The target is a UDP-glucose/GDP-mannose dehydrogenase N-terminal domain-containing protein from Pseudomonadota.

Target sequence: MPPTQAHLTDPTTPIAIIGLGNVGLPLAVEFGKQRPVIGFDIHQARVAELQADHDGTRETTPEDLAAARHLRCSSDPQALRDCRIYIVTVPTPVDDAKRPDLSPLIKASETVGQALNPGDLVIDESTVYPGCTEDDCAPVLERTSGLTYAVGAKKRTRPGFPRFSHVLVFPVSKGDRH

Starting minibinder sequence: MIDISEKIDSFIKEFEERKSEFKDDEEIYKELEKLYEKLKKEIESDKSLSAKEKAKNIKLLYHMINAEGPIFAFSQ

Computed backbone of the complex, before any changes:
């Protein structure tokens, strides 16, 4: 069922954080202090240590993890099925030629796409280069979900000025693309 | 020590109370940019934080704002 527009700020609307590395885990913890969060990572060992309130990367303390009482960590894609907001924070490693390896981002996009519903929001915080979200992530999301995205904001921003350049909206109506 | 989650949550709650004041996304972004710069300066001036802690908190602040902005704007 597609959500209504008002439900994106509803504090009971679940957020998915895709990738629990040095960006994703602190973000999942802070959101998970206030509202339902699914912290998703494909690595079972990573999920198991976080479920035990232990962060091997030392980005968060055991006290912070315990304070995030609305955070559930999982490696099961089925845990994503009730989420309406997806924040993608997977790594984009560079190879010896200093080119980004997009494989983790593509895989995350496939996983998210299988869970997407109309009205859902995807926020790509794994940014590698201008246009990556539209050129590399969006086609995968559309293919796996069968949905068509719209970009809510058209402008690109420099780092340190938050804007919607990294956001894909999946509208209820296919006629509202930009 | 600054609780970034609490400060952003309070700010979003204030945003919801001011909902009728915002005519478009540009006004929302201007306010979020003000919040980002204000909190970044608070972190930078906090003498109880090491340089490493300041960098960690500013990085978290950046990602929180990048997420909260779109969540609010597209719920309108």
């Amino acid at each position: 069922m597609p959500p209504t527009q008002a439900h994106l700020t509803d504090p009971t609307t679940p957020i998915a954080i895709i990738g629990l590395g040095n960006v994703g885990l602190p973000l999942a913890v802070e959101f998970g202090k206030q509202r339902p969060v699914i912290g998703f990572d494909i690595h079972q060992a990573r999920v198991a240590e976080l479920q035990a309130d232990h962060d091997g990367t030392r980005e968060t303390t055991p006290e912070d993890l315990a304070a995030a009482r609305h955070l559930r960590c999982s490696s099961d894609p089925q845990a994503l099925r009730d989420c309406r907001i997806y924040i993608v924070t997977v790594p984009t490693p560079v190879d010896d030629a200093k080119r980004p390896d997009l494989s983790p981002l593509i895989k995350a996009s496939e996983t998210v796409g299988q869970a997407l519903n109309p009205g859902d929001l995807v926020i790509d915080e794994s940014t590698v280069y201008p246009g990556c979200t539209e050129d590399d992530c969006a086609p995968v999301l559309e293919r796996t979900s069968g949905l068509t995205y719209a970009v809510g904001a058209k402008k690109r921003t420099r780092p340190g000025f938050p804007r919607f350049s990294h956001v894909l909206v999946f509208p209820v109506s296919k006629g509202d693309r930009h | 020590m600054i609780d970034i989650s609490e400060k952003i949550d309070s700010f979003i709650k204030e945003f919801e109370e001011r909902k009728s004041e915002f005519k478009d996304d540009e006004e929302i972004y201007k306010e979020l940019e003000k919040l980002y710069e204000k909190l970044k300066k608070e972190i930078e001036s906090d003498k109880s934080l090491s340089a490493k802690e300041k960098a960690k908190n500013i990085k978290l602040l950046y990602h929180m704002i990048n997420a909260e902005g779109p969540i609010f704007a597209f719920s309108q």

All structures and outcomes here are computed predictions, not laboratory measurements.

The first round introduces P70E and F72Y, and the binder is now predicted to bind more readily. In the binder's third helix, Pro70 lies against the target's Ile123, Phe164 and Val167, while Glu70 keeps only Ile123 and Val167. Neither aromatic residue at 72 makes steady contact. Removing a proline may steady the helix, though the mutations are not tested separately. Both enter the working design.

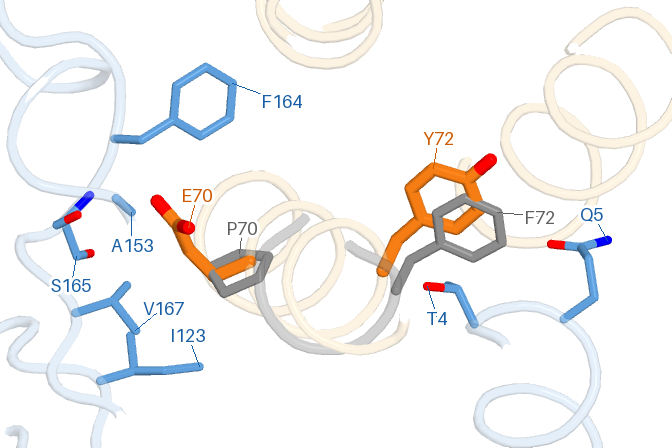
P70E and F72Y near Ile123, Phe164 and Val167, with old side chains gray, new ones orange and target residues blue. Only one of the repeated predictions is pictured each time, with dashes for its possible hydrogen bonds; the description keeps to bonds found in a majority of the models.

With K56R and I65W, modelled binding seems far weaker than in the working design. Arg56 preserves the lysine's hydrogen bond to the backbone of the target's Glu59. Position 65 moves from the target's Phe164 to Pro162, so the bulky tryptophan may fit that surface poorly.

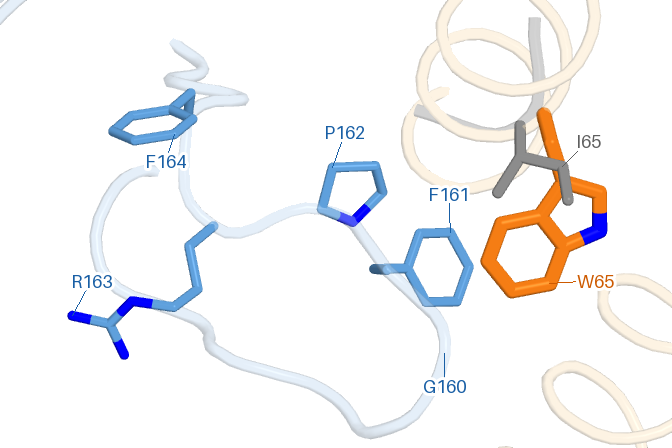
I65W beside the target's Pro162 and Phe164.

Provided E70L and Y72F are present, the binder's hold is expected to loosen. Leu70 keeps the target's Ile123 but trades Val167 for Phe164, and position 72 still has no steady partner. A more hydrophobic residue at 70 brings no evident benefit, though the lost tyrosine hydroxyl could also matter.

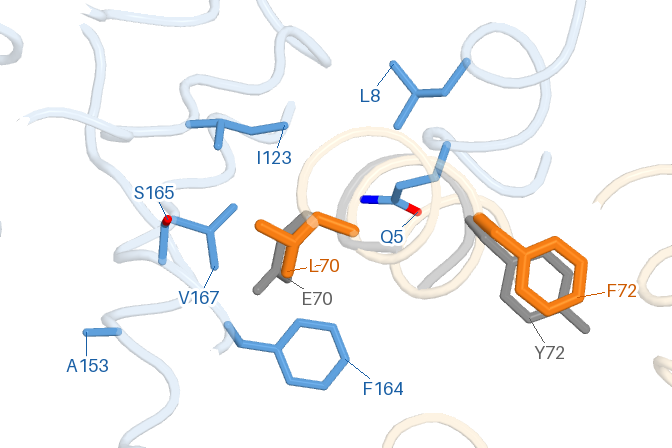
E70L and Y72F with the target's Ile123, Phe164 and Val167.

For predicted binding, the pair L32I and Y36R is strongly detrimental. Both sit in the binder's second helix. Leu32 only grazes the target's Phe164, and Ile32, Tyr36 and Arg36 make no steady contact. The binder shifts on the target, perhaps because the mutations disturb packing between its own helices.

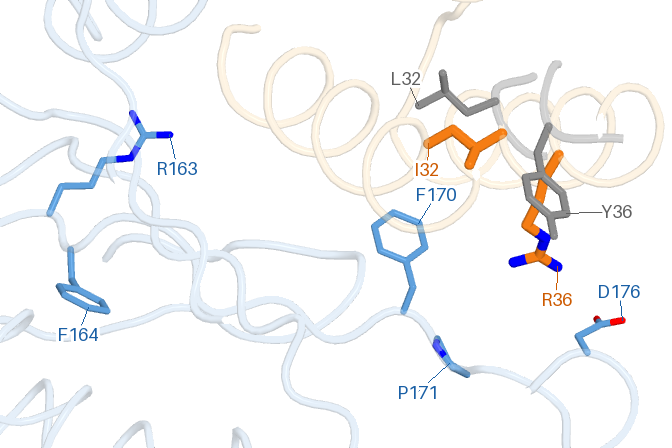
L32I and Y36R with the target's Arg163 and Phe164.

The K13E and Y72K variant is predicted to leave the binder much less able to bind. Position 13, in the first helix, has no steady target contact before or after, and Lys72 merely brushes the target's Thr9. The binder's Tyr62 gains a hydrogen bond to the backbone of the target's Arg163, while its Ser5 loses one to the target's Glu30. The damage may therefore be indirect.

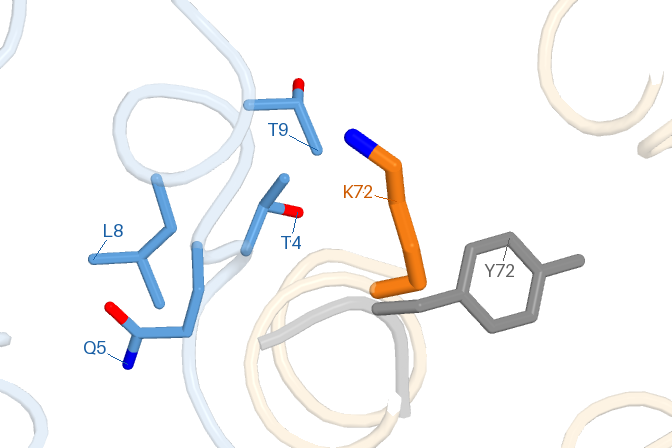
Y72K near the target's Leu8 and Thr9.

With Y36R and Y62L, computed binding suffers badly. Arg36 just reaches the target's Arg158, bringing like charges together, and Leu62 loses the tyrosine's light touch on the target's Pro162 and Arg163. Y36R now features in two large losses, which casts suspicion on it without isolating it.

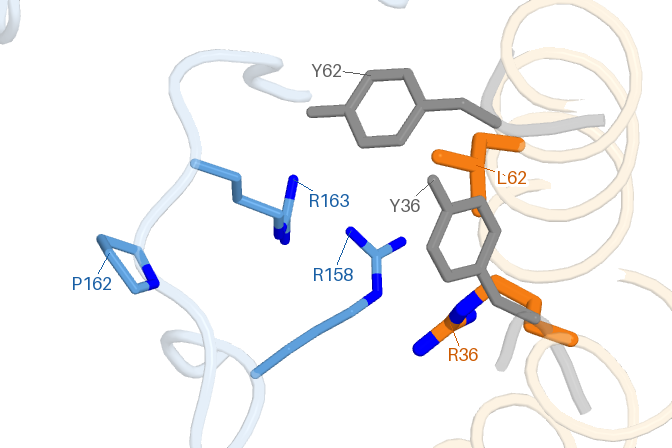
Y36R and Y62L near the target's Arg158, Pro162 and Arg163.

Carrying L60I and E70Y, the binder is predicted to bind far less readily. Leu60 rests on the target's Pro26 and Leu27, whereas the β-branched Ile60 meets Pro26 and Glu30. Tyr70 adds the target's Pro162 to the glutamate's partners, and the binder's Ser5 loses its hydrogen bond to Glu30. Giving up hydrophobic contact with Leu27 may be costly, or the ring at 70 may crowd its site.

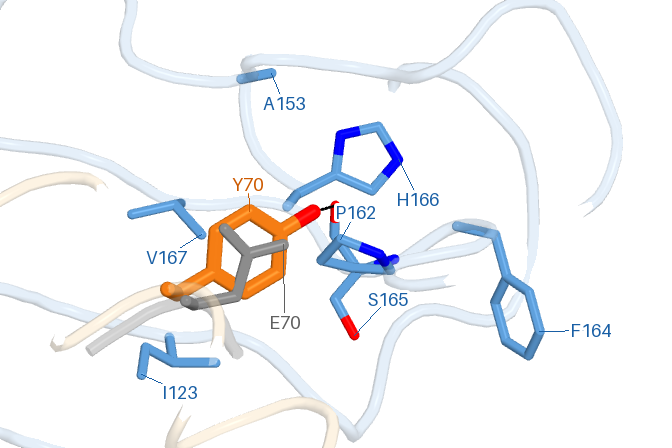
E70Y among the target's Ile123, Pro162 and Val167.

The M64Y and A67I variant appears, as modelled, to bind more strongly than the working design. Tyr64 covers the same target residues as the methionine: Leu27, Glu30 and Phe31. Ala67 touches only Phe31, but Ile67 also reaches Leu27, Ile87 and Glu125, plausibly filling a largely hydrophobic hollow. Elsewhere, the binder's Ser5 settles against the target's Gln34, and its Glu70 leaves the target's Ile123. The gain belongs to the pair, and both join the working design.

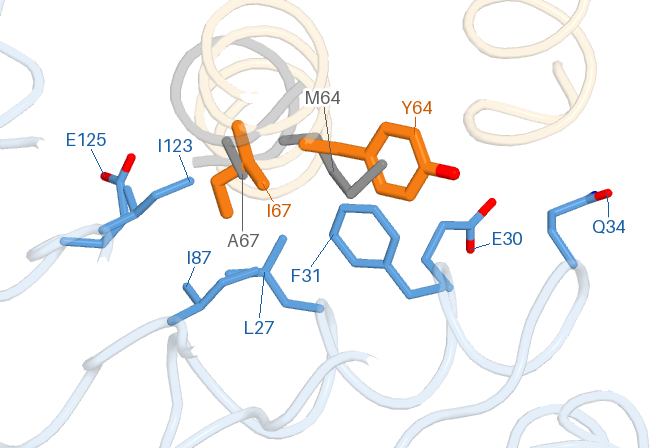
M64Y and A67I with the target's Leu27, Glu30, Phe31, Ile87 and Glu125.

With K30A and S75A in place, the predicted hold loosens sharply. Position 30, in the binder's second helix, has no steady target contact either way. Near the binder's C-terminus, Ala75 sits against the target's Thr9 just as the serine does. These contacts do not explain the loss.

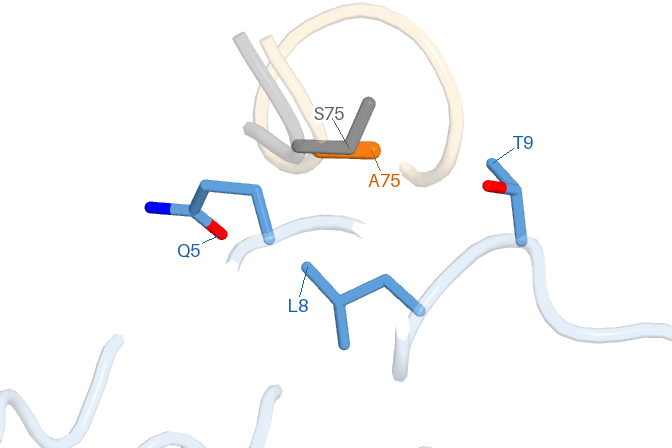
S75A beside the target's Thr9.

Together, S5V and S75M are detrimental to computed binding. In the working design, the binder's Ser5 hydrogen-bonds to the target's Glu30 and Gln34. Valine has no hydroxyl and keeps only a packing contact with Glu30. Met75 extends to the target's Leu8 as well as Thr9, but the binder's Ile71 loses Leu8 and its Phe74 trades the target's Val167 for Leu8. Either the lost hydrogen bonds or this reshuffling could be responsible.

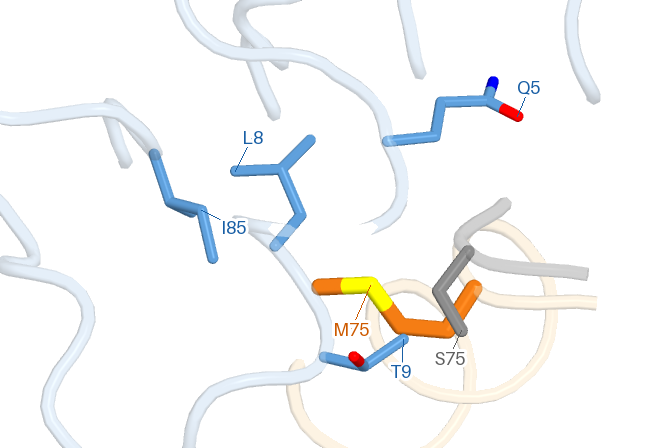
S75M with the target's Leu8 and Thr9.

The E14K and S75A variant is expected to leave the binder about as able to bind as before. The charge reversal at 14, in the first helix, involves no steady target contact, and Ala75 stays on the target's Thr9. Alanine seems tolerated here, which points to K30A as the likelier cause of the earlier loss. The working design is unchanged.

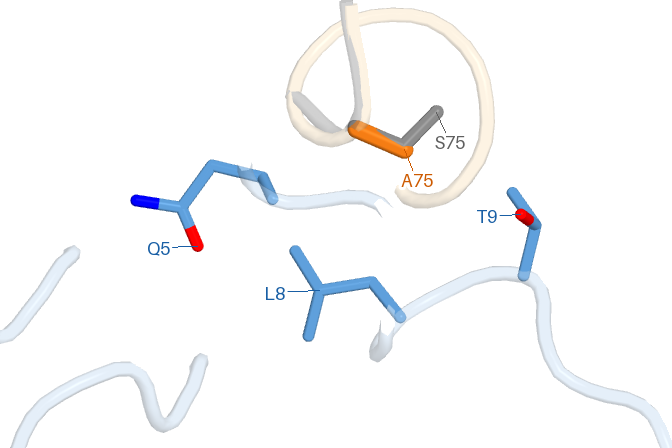
S75A near the target's Gln5, Leu8 and Thr9.

With D3E and Y64R, predicted binding suffers heavily. The binder's Asp3 forms a salt bridge with the target's Lys33, despite lying near the like-charged Glu30, while Glu3 has no steady partner. Arg64 retains the target's Phe31 but gives up Leu27 and Glu30, suggesting that a charged chain is a poor cover for this patch. The binder's Ser5 also loses much of its grip on Glu30 and Gln34.

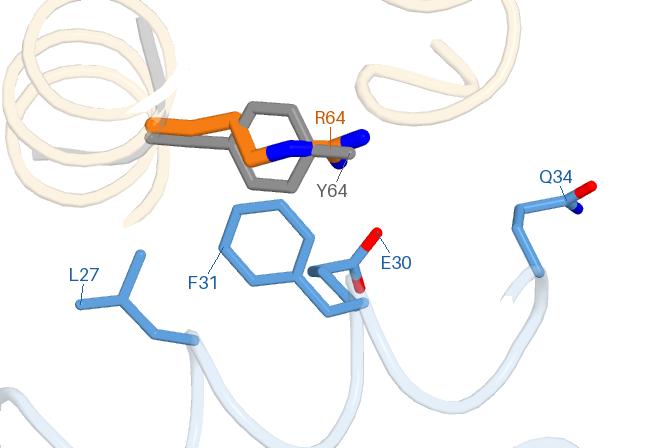
Y64R with the target's Leu27, Glu30 and Phe31.

Given E37Q and S75A, the binder is predicted to bind much as before. Position 37, in the second helix, makes no steady target contact with or without its charge. Ala75 now only skims the target's Gln5, Ala6, Leu8 and Thr9, so close packing at 75 seems dispensable. Neither mutation is kept.

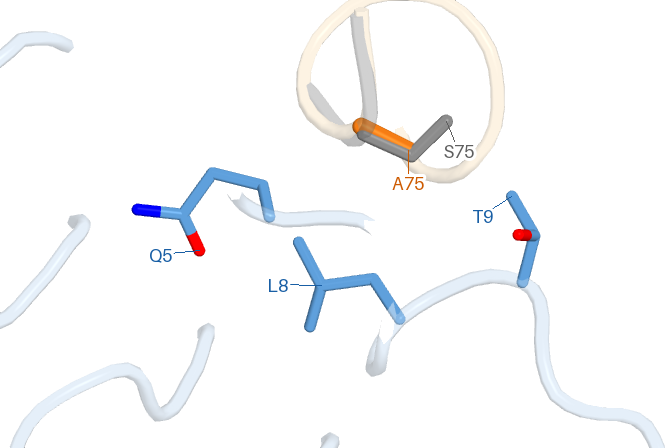
S75A beside the target's Gln5, Leu8 and Thr9.

The K56Y and Y64W variant seems, by computation, to bind far less strongly than the working design. Tyr56 leans on the target's Pro26 and forfeits the lysine's hydrogen bond to the Glu59 backbone. Trp64 keeps the target's Glu30 and Phe31 but, like Arg64, misses Leu27. The binder's Ser5 loses its hydrogen bonds to Glu30, and a new one from its Lys59 to the backbone of the target's Asn22 evidently does not compensate.

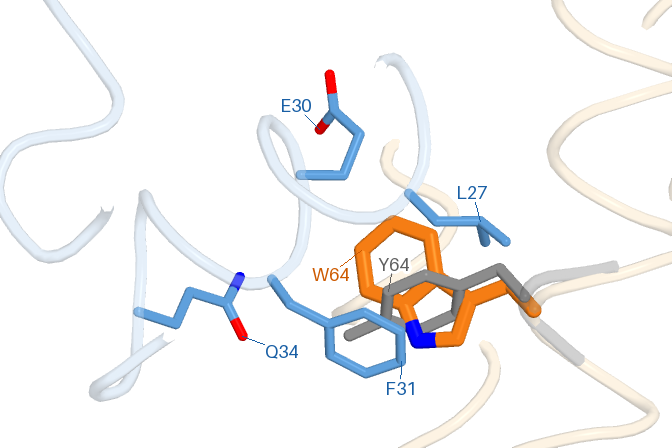
Y64W with the target's Leu27, Glu30 and Phe31.

If S5N and Y72F are present, the hold is expected to loosen greatly. Asn5 still hydrogen-bonds to the target's Glu30, but loses the serine's backbone hydrogen bond to it and all contact with Gln34. Phe72 lacks the tyrosine's faint contact with the target's Thr9. A larger residue may not fit at 5, though Y72F also appears in an earlier loss.

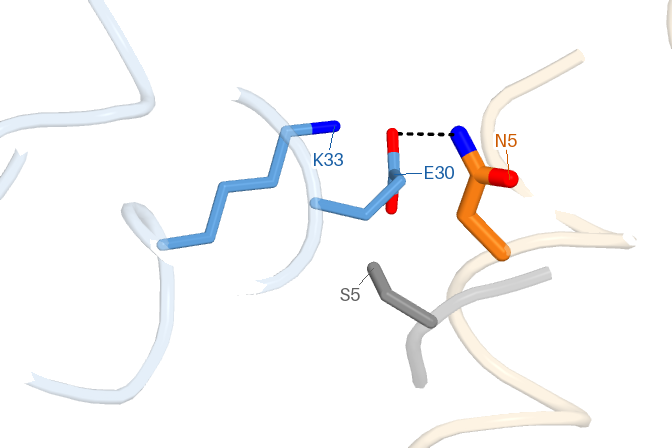
S5N near the target's Glu30 and Lys33, with the old binder laid onto the new pose.

The best design overall carries M64Y, A67I, P70E and F72Y. It is predicted to bind better than the starting design, and its interface is modelled with confidence.

Final sequence: MIDISEKIDSFIKEFEERKSEFKDDEEIYKELEKLYEKLKKEIESDKSLSAKEKAKNIKLLYHYINIEGEIYAFSQ

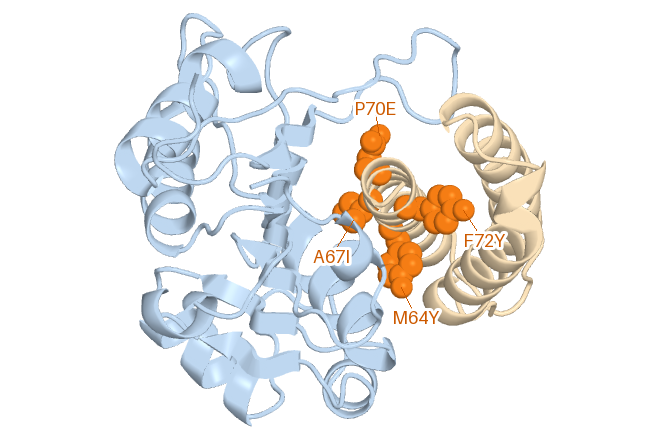
The final complex, with the target pale blue, the binder pale orange and side chains that differ from the start as orange spheres.

The predictions favor a binder whose third helix covers the target's hydrophobic surface around Leu27 and Phe31, with leucine at 60, tyrosine at 64 and isoleucine at 67. Further along, the binder's Ile71 meets the target's Leu8 and Ile85, and its Phe74 meets Leu121, Val167 and Val169, although neither position is varied. The binder's Tyr36, Tyr62 and Ile65 gather on the target's Phe161.

Around this core, the favored side chains are polar. The binder's Ser5 hydrogen-bonds to the target's Glu30 and Gln34, Lys56 to the Glu59 backbone, His63 and Asn66 to Glu125, and Glu70 to Ser165. The binder's Asp3 and Asp25 form salt bridges with the target's Lys33 and Lys154, respectively.

Since every mutation is tested in a pair, the cautions are tentative. The predictions disfavor changes at 60 or 64 that give up the target's Leu27, larger residues at 5 or 65, arginine at 36, and proline, leucine or tyrosine at 70. Binder positions 14, 37 and 75 tolerate modest changes, but Lys30 and Tyr72 are best kept despite making little or no contact with the target.